Client: What is the starting design, and how does it sit? It is an antibody Fv against a single-stranded DNA-binding protein from an uncultured Caudovirales phage.

Target: MLNHVTLIGRLVADPESKQTTTGKSVCNIRIAVDRKGREKETDFFSCTAFGQTGDALATYATKGRLVAIVGKIQLDNYTDKEGVKKQSIKIIVDQWTLLDSRKEQDDQTLPPPNPRPAGQIKVDDIDDPFAD

Starting design: VH: QVQLQQSDAELVKPGASVKISCKASGYTFTYADMHWVKQKPEQGLEWIGYIFPGDGETKYNEKFKGKATLTADKSSSTAYMQLNSLTSEDSAVYFCKMDFTRYWGQGTTLTVSS VL: DIVMTQSQKFMSTSLGNRVSVTCKASQNVKIRVAWFQQKPGQSPKTLIYSASYRASGVPDRFTGSGSGTDFTLTINNVQSEDLAEYFCQQHLYQPYTFGGGTKLEIK

The predicted pose of the binder on its target:
């Protein structure tokens, strides 16, 4: 059966990682995707990447970057503390790519990019939407 | 300017609950995680958890699950942390913090004393 | 939980010197380490995040470096207002743990 989603959005925070009880690496990001209707609303999508895909996201993705996500939708059913059945929606990332241009990094202290050159030194100087 | 204004210091008895507020201004409240941090006198800092006001998602340090409950009110741009079943170990300064920027709240001192 | 170790609890230096505060993570946290400054009687302030990004308004004399497990906050041309305690925090794996702090004294 087919389960496929493509999203383009901006990271609203730096990546977060988790290890499962079996030691598997998991990387979580949240992206903002603006709606194009009459009302200017934003949807926030929780995205999860595993393994090498997740490790690369954890290394190179940064708050504010424009990213394309290719993956699938996963619905997680659970019961909350009060016994109420709930459903959460998660995007499982198969592929990602950064879409915005950044001035390349030239600092040797940065980790080697995983096939993408990432300019990380200038992000704070240019792209902090929450600074004055 | 970004500002995080926390509620006033609290003196409470063991077993009580308290709700600390953090009113945000100067940025889009729904676009950044709001973190909470505990600092005991002469001790380090402990991360309690965060709430993302954009969708209401919360994450907690397991140490504080059941102790702390994080909420946010989009209409007032205010984040809240409720602390339950207070003991002397909960006496500390609590900070709200907008994600990884420079902006921390001024802190709220909680004293739990019998 | 990931332990963040700041092996030097106290450091002394003179005005104008260069000082380095170190932080070691018990696991690889990639570049996801933040640095905070806390002056006596004040709330902390974020200096650095993601190992080397300066927060808005932080002077250029503060630089961060490192990746993996070893991280350094370097203060060039130390000023009198740099008298403070400095904390690292990893922000990759929950819970986001802090180092124990390093108090910088100015002789």
């Amino acid at each position: 059966m087919l389960n496929h989603v493509t999203l383009i959005g901006r990271l609203v925070a730096d990546p977060e990682s988790k290890q499962t009880t079996t030691g598997k690496s998991v990387c979580n990001i949240r992206i903002a995707v603006d709606r194009k209707g009459r009302e200017k609303e934003t949807d926030f999508f929780s995205c999860t990447a595993f393994g090498q895909t997740g490790d690369a996201l954890a290394t190179y993705a940064t708050k504010g970057r424009l990213v394309a996500i290719v993956g699938k939708i996963q619905l997680d059913n659970y019961t909350d503390k009060e016994g109420v059945k709930k459903q959460s929606i998660k995007i499982i990332v198969d592929q990602w790519t950064l879409l915005d241009s950044r001035k390349e990094q030239d600092d040797q202290t940065l980790p080697p990019p995983n096939p993408r050159p990432a300019g990380q030194i200038k992000v704070d100087d240019i792209d902090d939407p929450f600074a004055d | 300017q970004v500002q995080l204004q926390q509620s006033d210091a609290e003196l409470v008895k063991p077993g009580a609950s308290v709700k600390i507020s953090c009113k945000a201004s100067g940025y889009t409240f729904t676009y950044a995680d709001m973190h909470w941090v505990k600092q005991k006198p002469e001790q380090g800092l402990e991360w309690i958890g965060y709430i993302f006001p954009g969708d209401g998602e919360t994450k907690y340090n397991e140490k504080f699950k059941g102790k702390a409950t994080l909420t946010a009110d989009k209409s007032s741009s205010t984040a809240y942390m409720q602390l339950n079943s207070l003991t002397s170990e909960d006496s500390a300064v609590y900070f709200c913090k907008m994600d990884f920027t420079r902006y921390w709240g001024q802190g709220t001192t909680l004293t739990v004393s019998s | 939980d990931i332990v963040m170790t700041q092996s030097q609890k106290f450091m002394s230096t003179s005005l104008g010197n260069r000082v380095s505060v170190t932080c070691k993570a018990s696991q690889n946290v990639k570049i996801r380490v933040a640095w905070f400054q806390q002056k006596p009687g004040q709330s902390p302030k974020t200096l650095i995040y993601s190992a080397s990004y300066r927060a808005s308004g932080v002077p250029d004399r503060f630089t961060g470096s490192g990746s993996g497990t070893d991280f350094t906050l370097t203060i060039n041309n130390v000023q009198s207002e740099d008298l403070a305690e400095y904390f690292c925090q990893q922000h990759l794996y929950q819970p986001y743990t802090f180092g124990g702090g390093t108090k910088l004294e100015i002789k």

Consultant: Every structure and effect on binding here is computed, not measured. Numbering is sequential along each chain. Heavy-chain Tyr31 and Phe52 lie against the target's Phe44, while heavy-chain Asp33, Asp55 and Glu57 form salt bridges with target Arg30. Heavy-chain Asp99 pairs with target Lys63, and light-chain Arg32 with target Asp14. The light chain's CDR-L3 follows the target strand from Glu16 to Lys18.

Client: Are heavy-chain Tyr27→Phe and Phe52→Leu, with light-chain Arg32→Ser and Ala55→Asn, a help, a hindrance or neither?

Consultant: A large predicted hindrance, leaving no reliable model of the complex. Phe52 in CDR-H2 rests on target Val12, Arg30 and Phe44. Arg32 in CDR-L1 adds hydrogen bonds to the backbone of target Ala58 and Ala61 to its salt bridge, and serine is too short to reproduce that network. These two changes are the likelier causes, since the other positions make no steady contact.

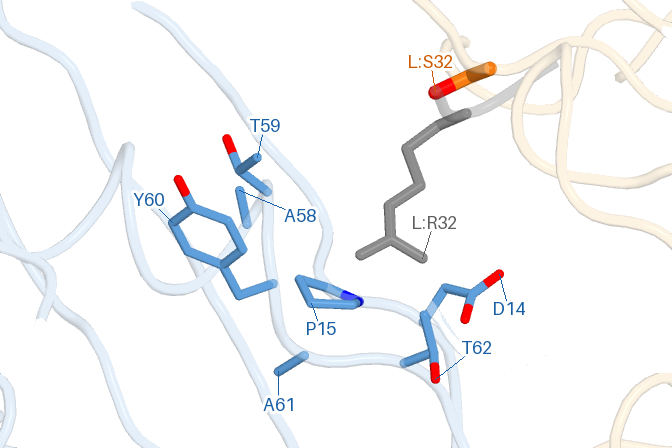
Light-chain Arg32→Ser near target Asp14, Ala58 and Ala61, with the old side chain gray, the new one orange and target residues blue. Throughout, dashed lines are the polar contacts of just the one model drawn; a bond that most other predictions lack is treated as absent in the text.

Client: Does the variant with heavy-chain Glu57→Asp and light-chain Tyr93→Phe bind less well than the parent sequence?

Consultant: No, it is predicted to bind better, and it becomes the parent sequence. The shorter Asp57 in CDR-H2 still pairs with target Arg30. Phe93 in CDR-L3 lies against target Ser17 and Lys18 as tyrosine does, so the hydroxyl seems dispensable. The pose shifts, but these contacts do not explain the gain.

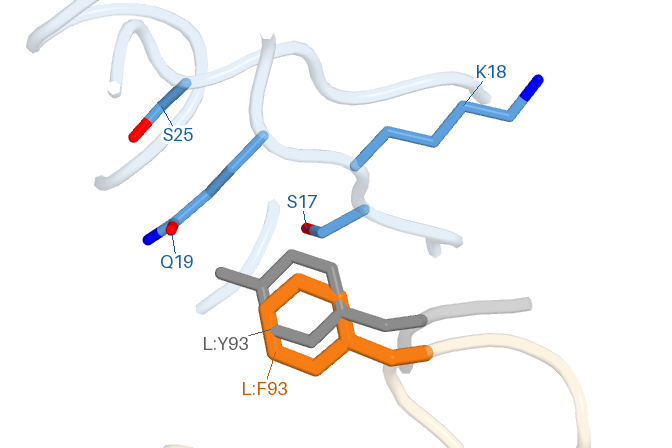
Light-chain Tyr93→Phe beside target Ser17 and Lys18.

Client: Is heavy-chain Asp57→Phe expected to keep, gain or lose binding?

Consultant: Likely to lose a great deal, with no dependable pose. This lone change removes a salt bridge to target Arg30 and puts a bulky ring in its place. Both glutamate and aspartate are accommodated, which suggests the position needs a negative charge.

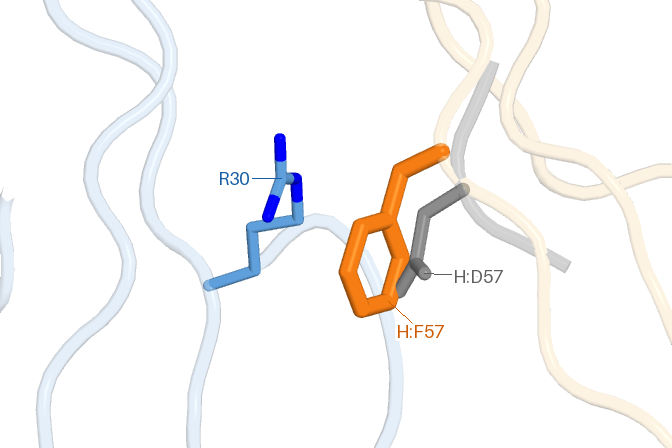
Heavy-chain Asp57→Phe beside target Arg30.

Client: With heavy-chain Tyr31→Gln and light-chain Ser56→Ala, does the antibody hold on as well as before?

Consultant: No, its predicted hold is far weaker, and its placement becomes uncertain. Tyr31 in CDR-H1 hydrogen-bonds to target Asp34 and Thr42 and leans on Thr42 and Phe44. Polar glutamine probably covers that surface poorly. Ser56 in CDR-L2 only grazes target Asp106, though its change cannot be excluded as a cause.

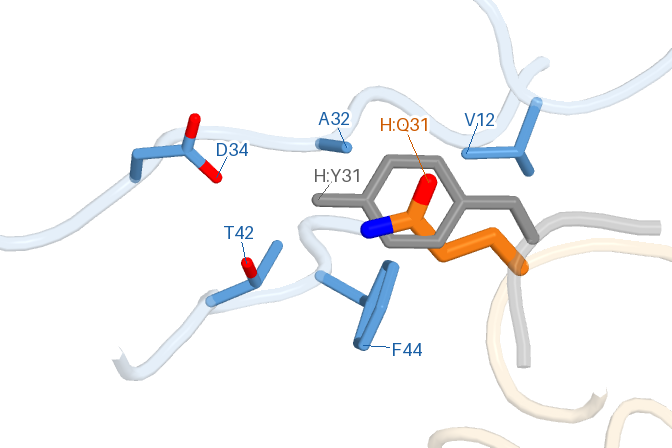
Heavy-chain Tyr31→Gln near target Asp34, Thr42 and Phe44.

Client: What is your verdict on heavy-chain Phe52→Met with light-chain Phe93→Tyr?

Consultant: A severe hindrance in the prediction, without a trustworthy pose. Tyr93 is already accommodated against target Ser17 and Lys18 in the starting design, so suspicion falls on Met52. Methionine is hydrophobic but flexible, and may not replace a flat ring against target Val12, Arg30 and Phe44.

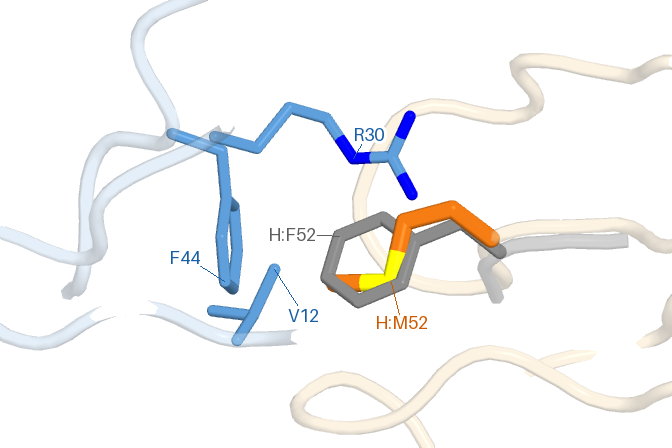
Heavy-chain Phe52→Met among target Val12, Arg30 and Phe44.

Client: Do heavy-chain Tyr31→Phe and Tyr103→Arg weaken binding?

Consultant: No, predicted binding is about the same, and the parent sequence stays. Phe31 gives up the hydrogen bonds to target Asp34 and Thr42 but still covers Thr42 and Phe44. Position 103 in CDR-H3 makes no lasting contact either way. I infer that nonpolar packing matters more at position 31 than the hydroxyl does.

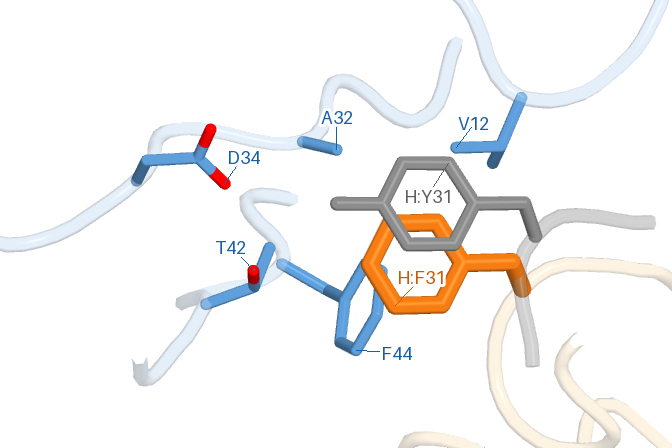
Heavy-chain Tyr31→Phe near target Asp34, Thr42 and Phe44.

Client: Should I expect light-chain Tyr53→Arg and Tyr96→Lys to keep, gain or lose binding?

Consultant: Likely to gain, and both are carried forward. In CDR-L3, Lys96 replaces tyrosine's hydrogen bond and packing at target Glu16 with a salt bridge. That is the more plausible benefit, since Arg53 in CDR-L2 goes from no steady contact to sitting near the like-charged target Arg102, but neither change is isolated.

The pose also moves. Heavy-chain Phe100 meets target Lys63 and light-chain Leu92 meets target Glu16, while heavy-chain Asp99 loses its salt bridge to Lys63.

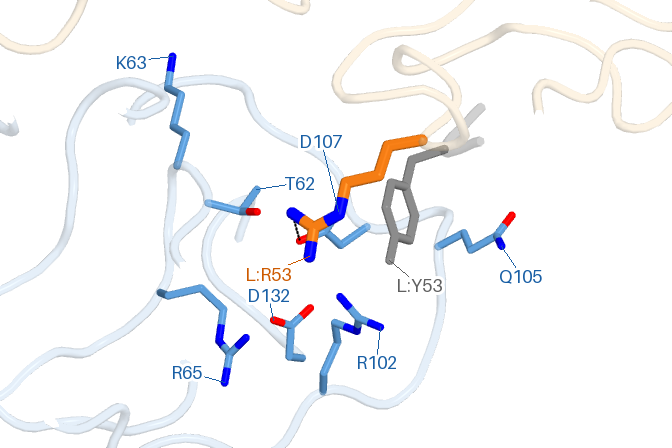
Light-chain Tyr53→Arg near target Arg102, Gln105 and Asp107, with the old binder laid onto the new pose.

Client: Does it hold on as well with heavy-chain Phe52→Tyr and light-chain Ser50→Asp?

Consultant: No, the modelled hold is much poorer, with no clear docking position. Ser50 in CDR-L2 hydrogen-bonds to target Asp14, so aspartate there could set two negative charges against each other. Tyr52 adds a hydroxyl where phenylalanine fits against target Val12, Arg30 and Phe44. Either could be responsible.

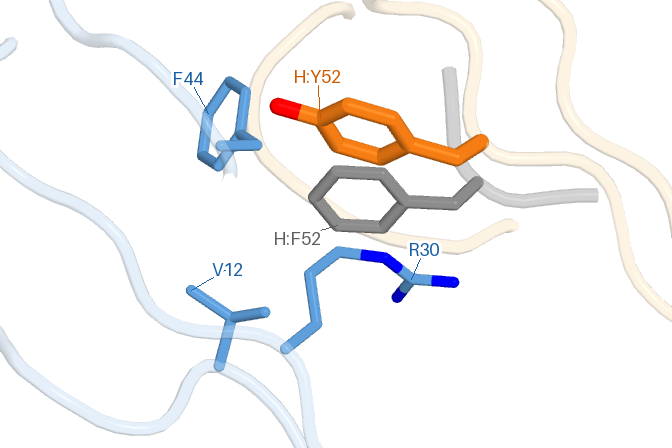
Heavy-chain Phe52→Tyr near target Val12, Arg30 and Phe44, with the variant laid onto the earlier design's pose.

Client: Do heavy-chain Ala32→Leu and Phe52→Tyr help or hinder?

Consultant: They are predicted to hinder greatly, again leaving the pose unresolved. Ala32 in CDR-H1 just brushes target Lys63, and a branched leucine might fit badly there. However, every replacement of Phe52 so far accompanies a large loss. That points to a close fit for its ring, although it never changes alone.

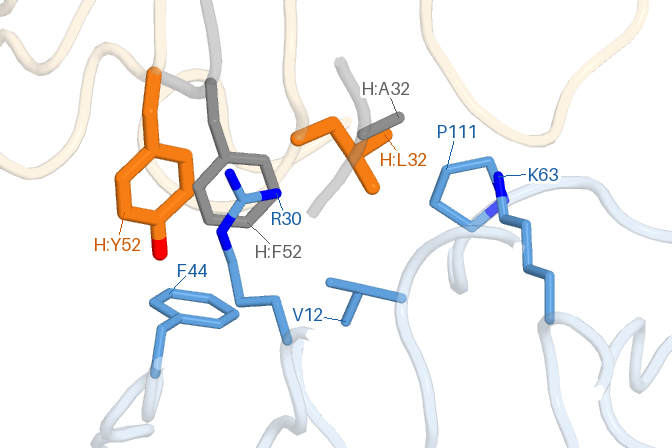
Heavy-chain Phe52→Tyr and Ala32→Leu near target Val12, Arg30, Phe44 and Lys63, with the variant laid onto the earlier design's pose.

Client: Does the variant with light-chain Ile31→Ser and Leu92→Val bind less well?

Consultant: Yes, far less well by prediction, and no convincing complex emerges. Leu92 lies along target Glu16 and Ser17 and makes a backbone-to-backbone hydrogen bond with Ser17. Valine branches closer to the backbone and might disturb that pairing. Ile31 hardly reaches target Thr59, but it could help shape CDR-L1.

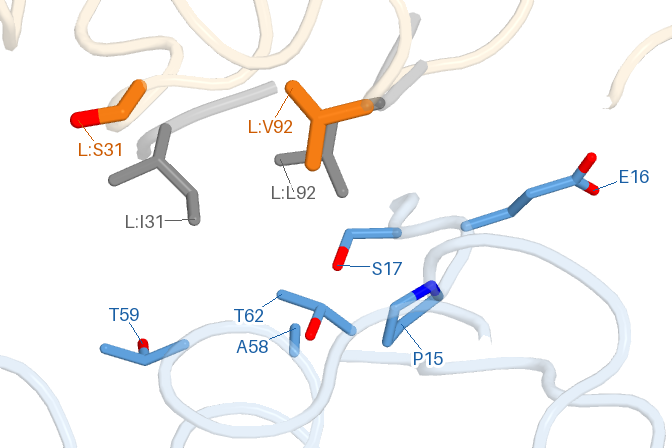
Light-chain Leu92→Val and Ile31→Ser near target Glu16, Ser17 and Thr59.

Client: Is heavy-chain Ala32→His likely to keep, gain or lose binding?

Consultant: A gain is expected, and this becomes the parent sequence. Where alanine scarcely meets target Lys63, histidine hydrogen-bonds to it and rests against both Lys63 and Thr109. Its ring offers added surface and a polar partner together, which probably explains the benefit of this single change.

Other contacts follow. The backbone of heavy-chain Tyr31 bonds to target Lys63, heavy-chain Asp99 settles against that lysine, and light-chain Arg32 bonds to the backbone of target Thr59.

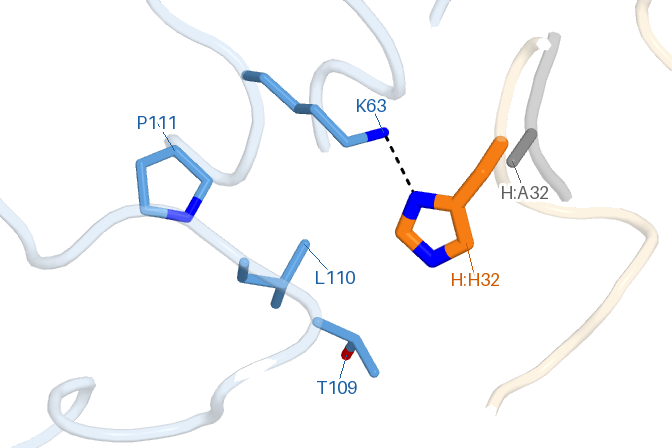
Heavy-chain Ala32→His beside target Lys63 and Thr109.

Client: Does it still hold on with heavy-chain Asp99→Asn and light-chain Ser56→Val?

Consultant: Much less well, the prediction says, with no credible pose. In the parent sequence, Asp99 in CDR-H3 again forms a salt bridge with target Lys63, which neutral asparagine cannot do. Ser56 has no steady contact, so the lost charge is the likelier cause. Still, an earlier step improves while losing that bridge, and both Ser56 variants fare badly.

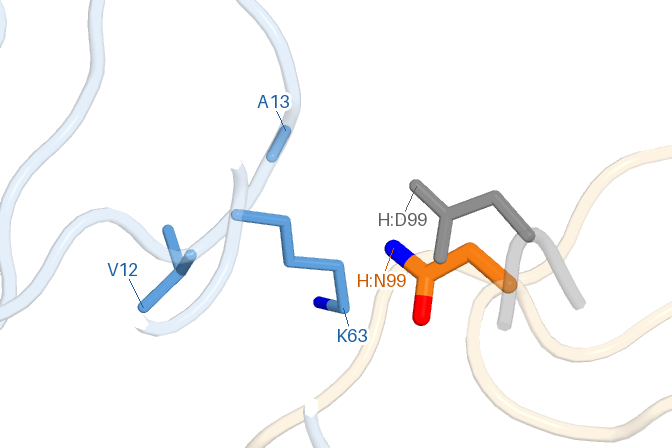
Heavy-chain Asp99→Asn near target Lys63, with the variant laid onto the earlier design's pose.

Client: What is the verdict on heavy-chain Tyr31→Met, Asp33→Glu and Phe100→Asn, with light-chain His91→Tyr?

Consultant: A predicted help, and all four are carried forward. Met31 loses the hydrogen bonds to target Asp34 and Thr42 but covers Val12 and Phe44 and keeps the backbone bond to Lys63, again suggesting that nonpolar packing suffices. Glu33 exchanges the salt bridge with target Arg30 for contact with Ala13, close to the like-charged Glu16. Asn100 leaves target Lys63 and Gln108 to hydrogen-bond with Asp14, and Tyr91 rests on Asp14 as histidine does.

As the pose shifts, heavy-chain Arg102 reaches target Lys63, heavy-chain Lys59 nears the like-charged target Arg30, and light-chain Ser50 releases target Asp14. Light-chain Gln94 takes over from Leu92 in packing against target Glu16. With such mixed effects, no single change earns the credit.

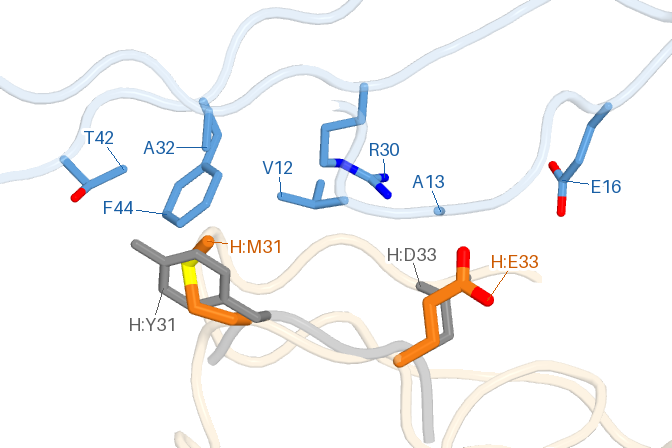
Heavy-chain Tyr31→Met and Asp33→Glu near target Val12, Ala13, Glu16, Arg30 and Phe44.

Client: Do heavy-chain Gly54→Lys and light-chain Lys30→Met weaken binding?

Consultant: Yes, predicted binding falls sharply. Met30 in CDR-L1 touches target Asp55, but gives up lysine's packing on Ala58 and Thr59 and its hydrogen bond to Thr59. Lys54 in CDR-H2 lies against target Phe44, which glycine only skims. Meanwhile, heavy-chain Asp55 leaves Phe44 and heavy-chain Glu33 leaves target Ala13. Light-chain Ile31 gains target Leu110, but the new contacts apparently do not repay the losses.

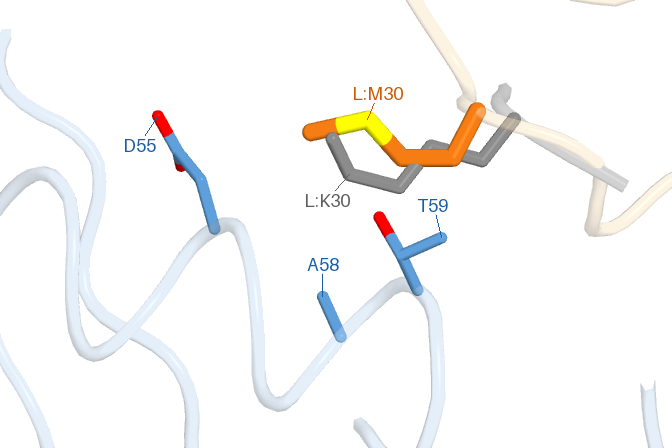
Light-chain Lys30→Met beside target Asp55, Ala58 and Thr59.

Client: Which design is best overall?

Consultant: The one carrying heavy-chain Met31, His32, Glu33, Asp57 and Asn100, with light-chain Arg53, Tyr91, Phe93 and Lys96. It is predicted to bind far better than the starting design, with a confidently modelled interface.

Final design: VH: QVQLQQSDAELVKPGASVKISCKASGYTFTMHEMHWVKQKPEQGLEWIGYIFPGDGDTKYNEKFKGKATLTADKSSSTAYMQLNSLTSEDSAVYFCKMDNTRYWGQGTTLTVSS VL: DIVMTQSQKFMSTSLGNRVSVTCKASQNVKIRVAWFQQKPGQSPKTLIYSASRRASGVPDRFTGSGSGTDFTLTINNVQSEDLAEYFCQQYLFQPKTFGGGTKLEIK

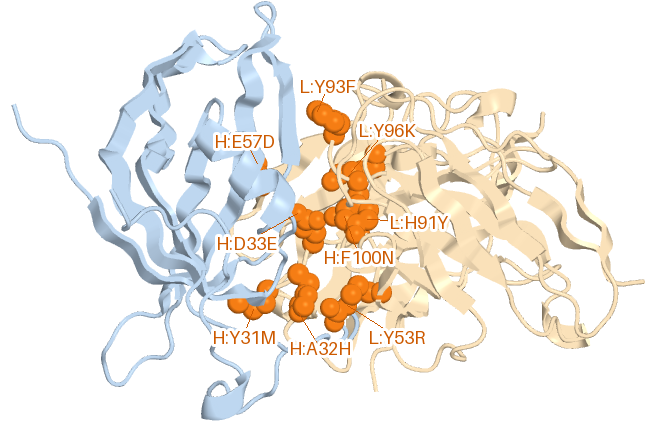
The whole final complex, with the target pale blue, the binder pale orange and side chains that differ from the start as orange spheres.

Client: What does this target want from a binder?

Consultant: The predictions favor nonpolar cover over target Val12 and Phe44, from phenylalanine at heavy-chain 52 and methionine or an aromatic ring at heavy-chain 31. They also favor complementary charges: heavy-chain Asp55 and Asp57 at target Arg30, heavy-chain Asp99 at target Lys63, light-chain Arg32 at target Asp14, and light-chain Lys96 at target Glu16. Histidine at heavy-chain 32 has direct support as a further partner for Lys63. Light-chain Leu92 and Phe93 suit the target's Ser17 strand, and light-chain Lys30 suits the helix at Ala58 and Thr59.

The clearest thing to avoid is a bulky, uncharged ring at heavy-chain 57. On less isolated evidence, the predictions also discourage replacing heavy-chain Phe52, putting glutamine at heavy-chain 31, neutralizing heavy-chain Asp99, shortening light-chain Arg32 or Leu92, and facing target Asp14 with another acid.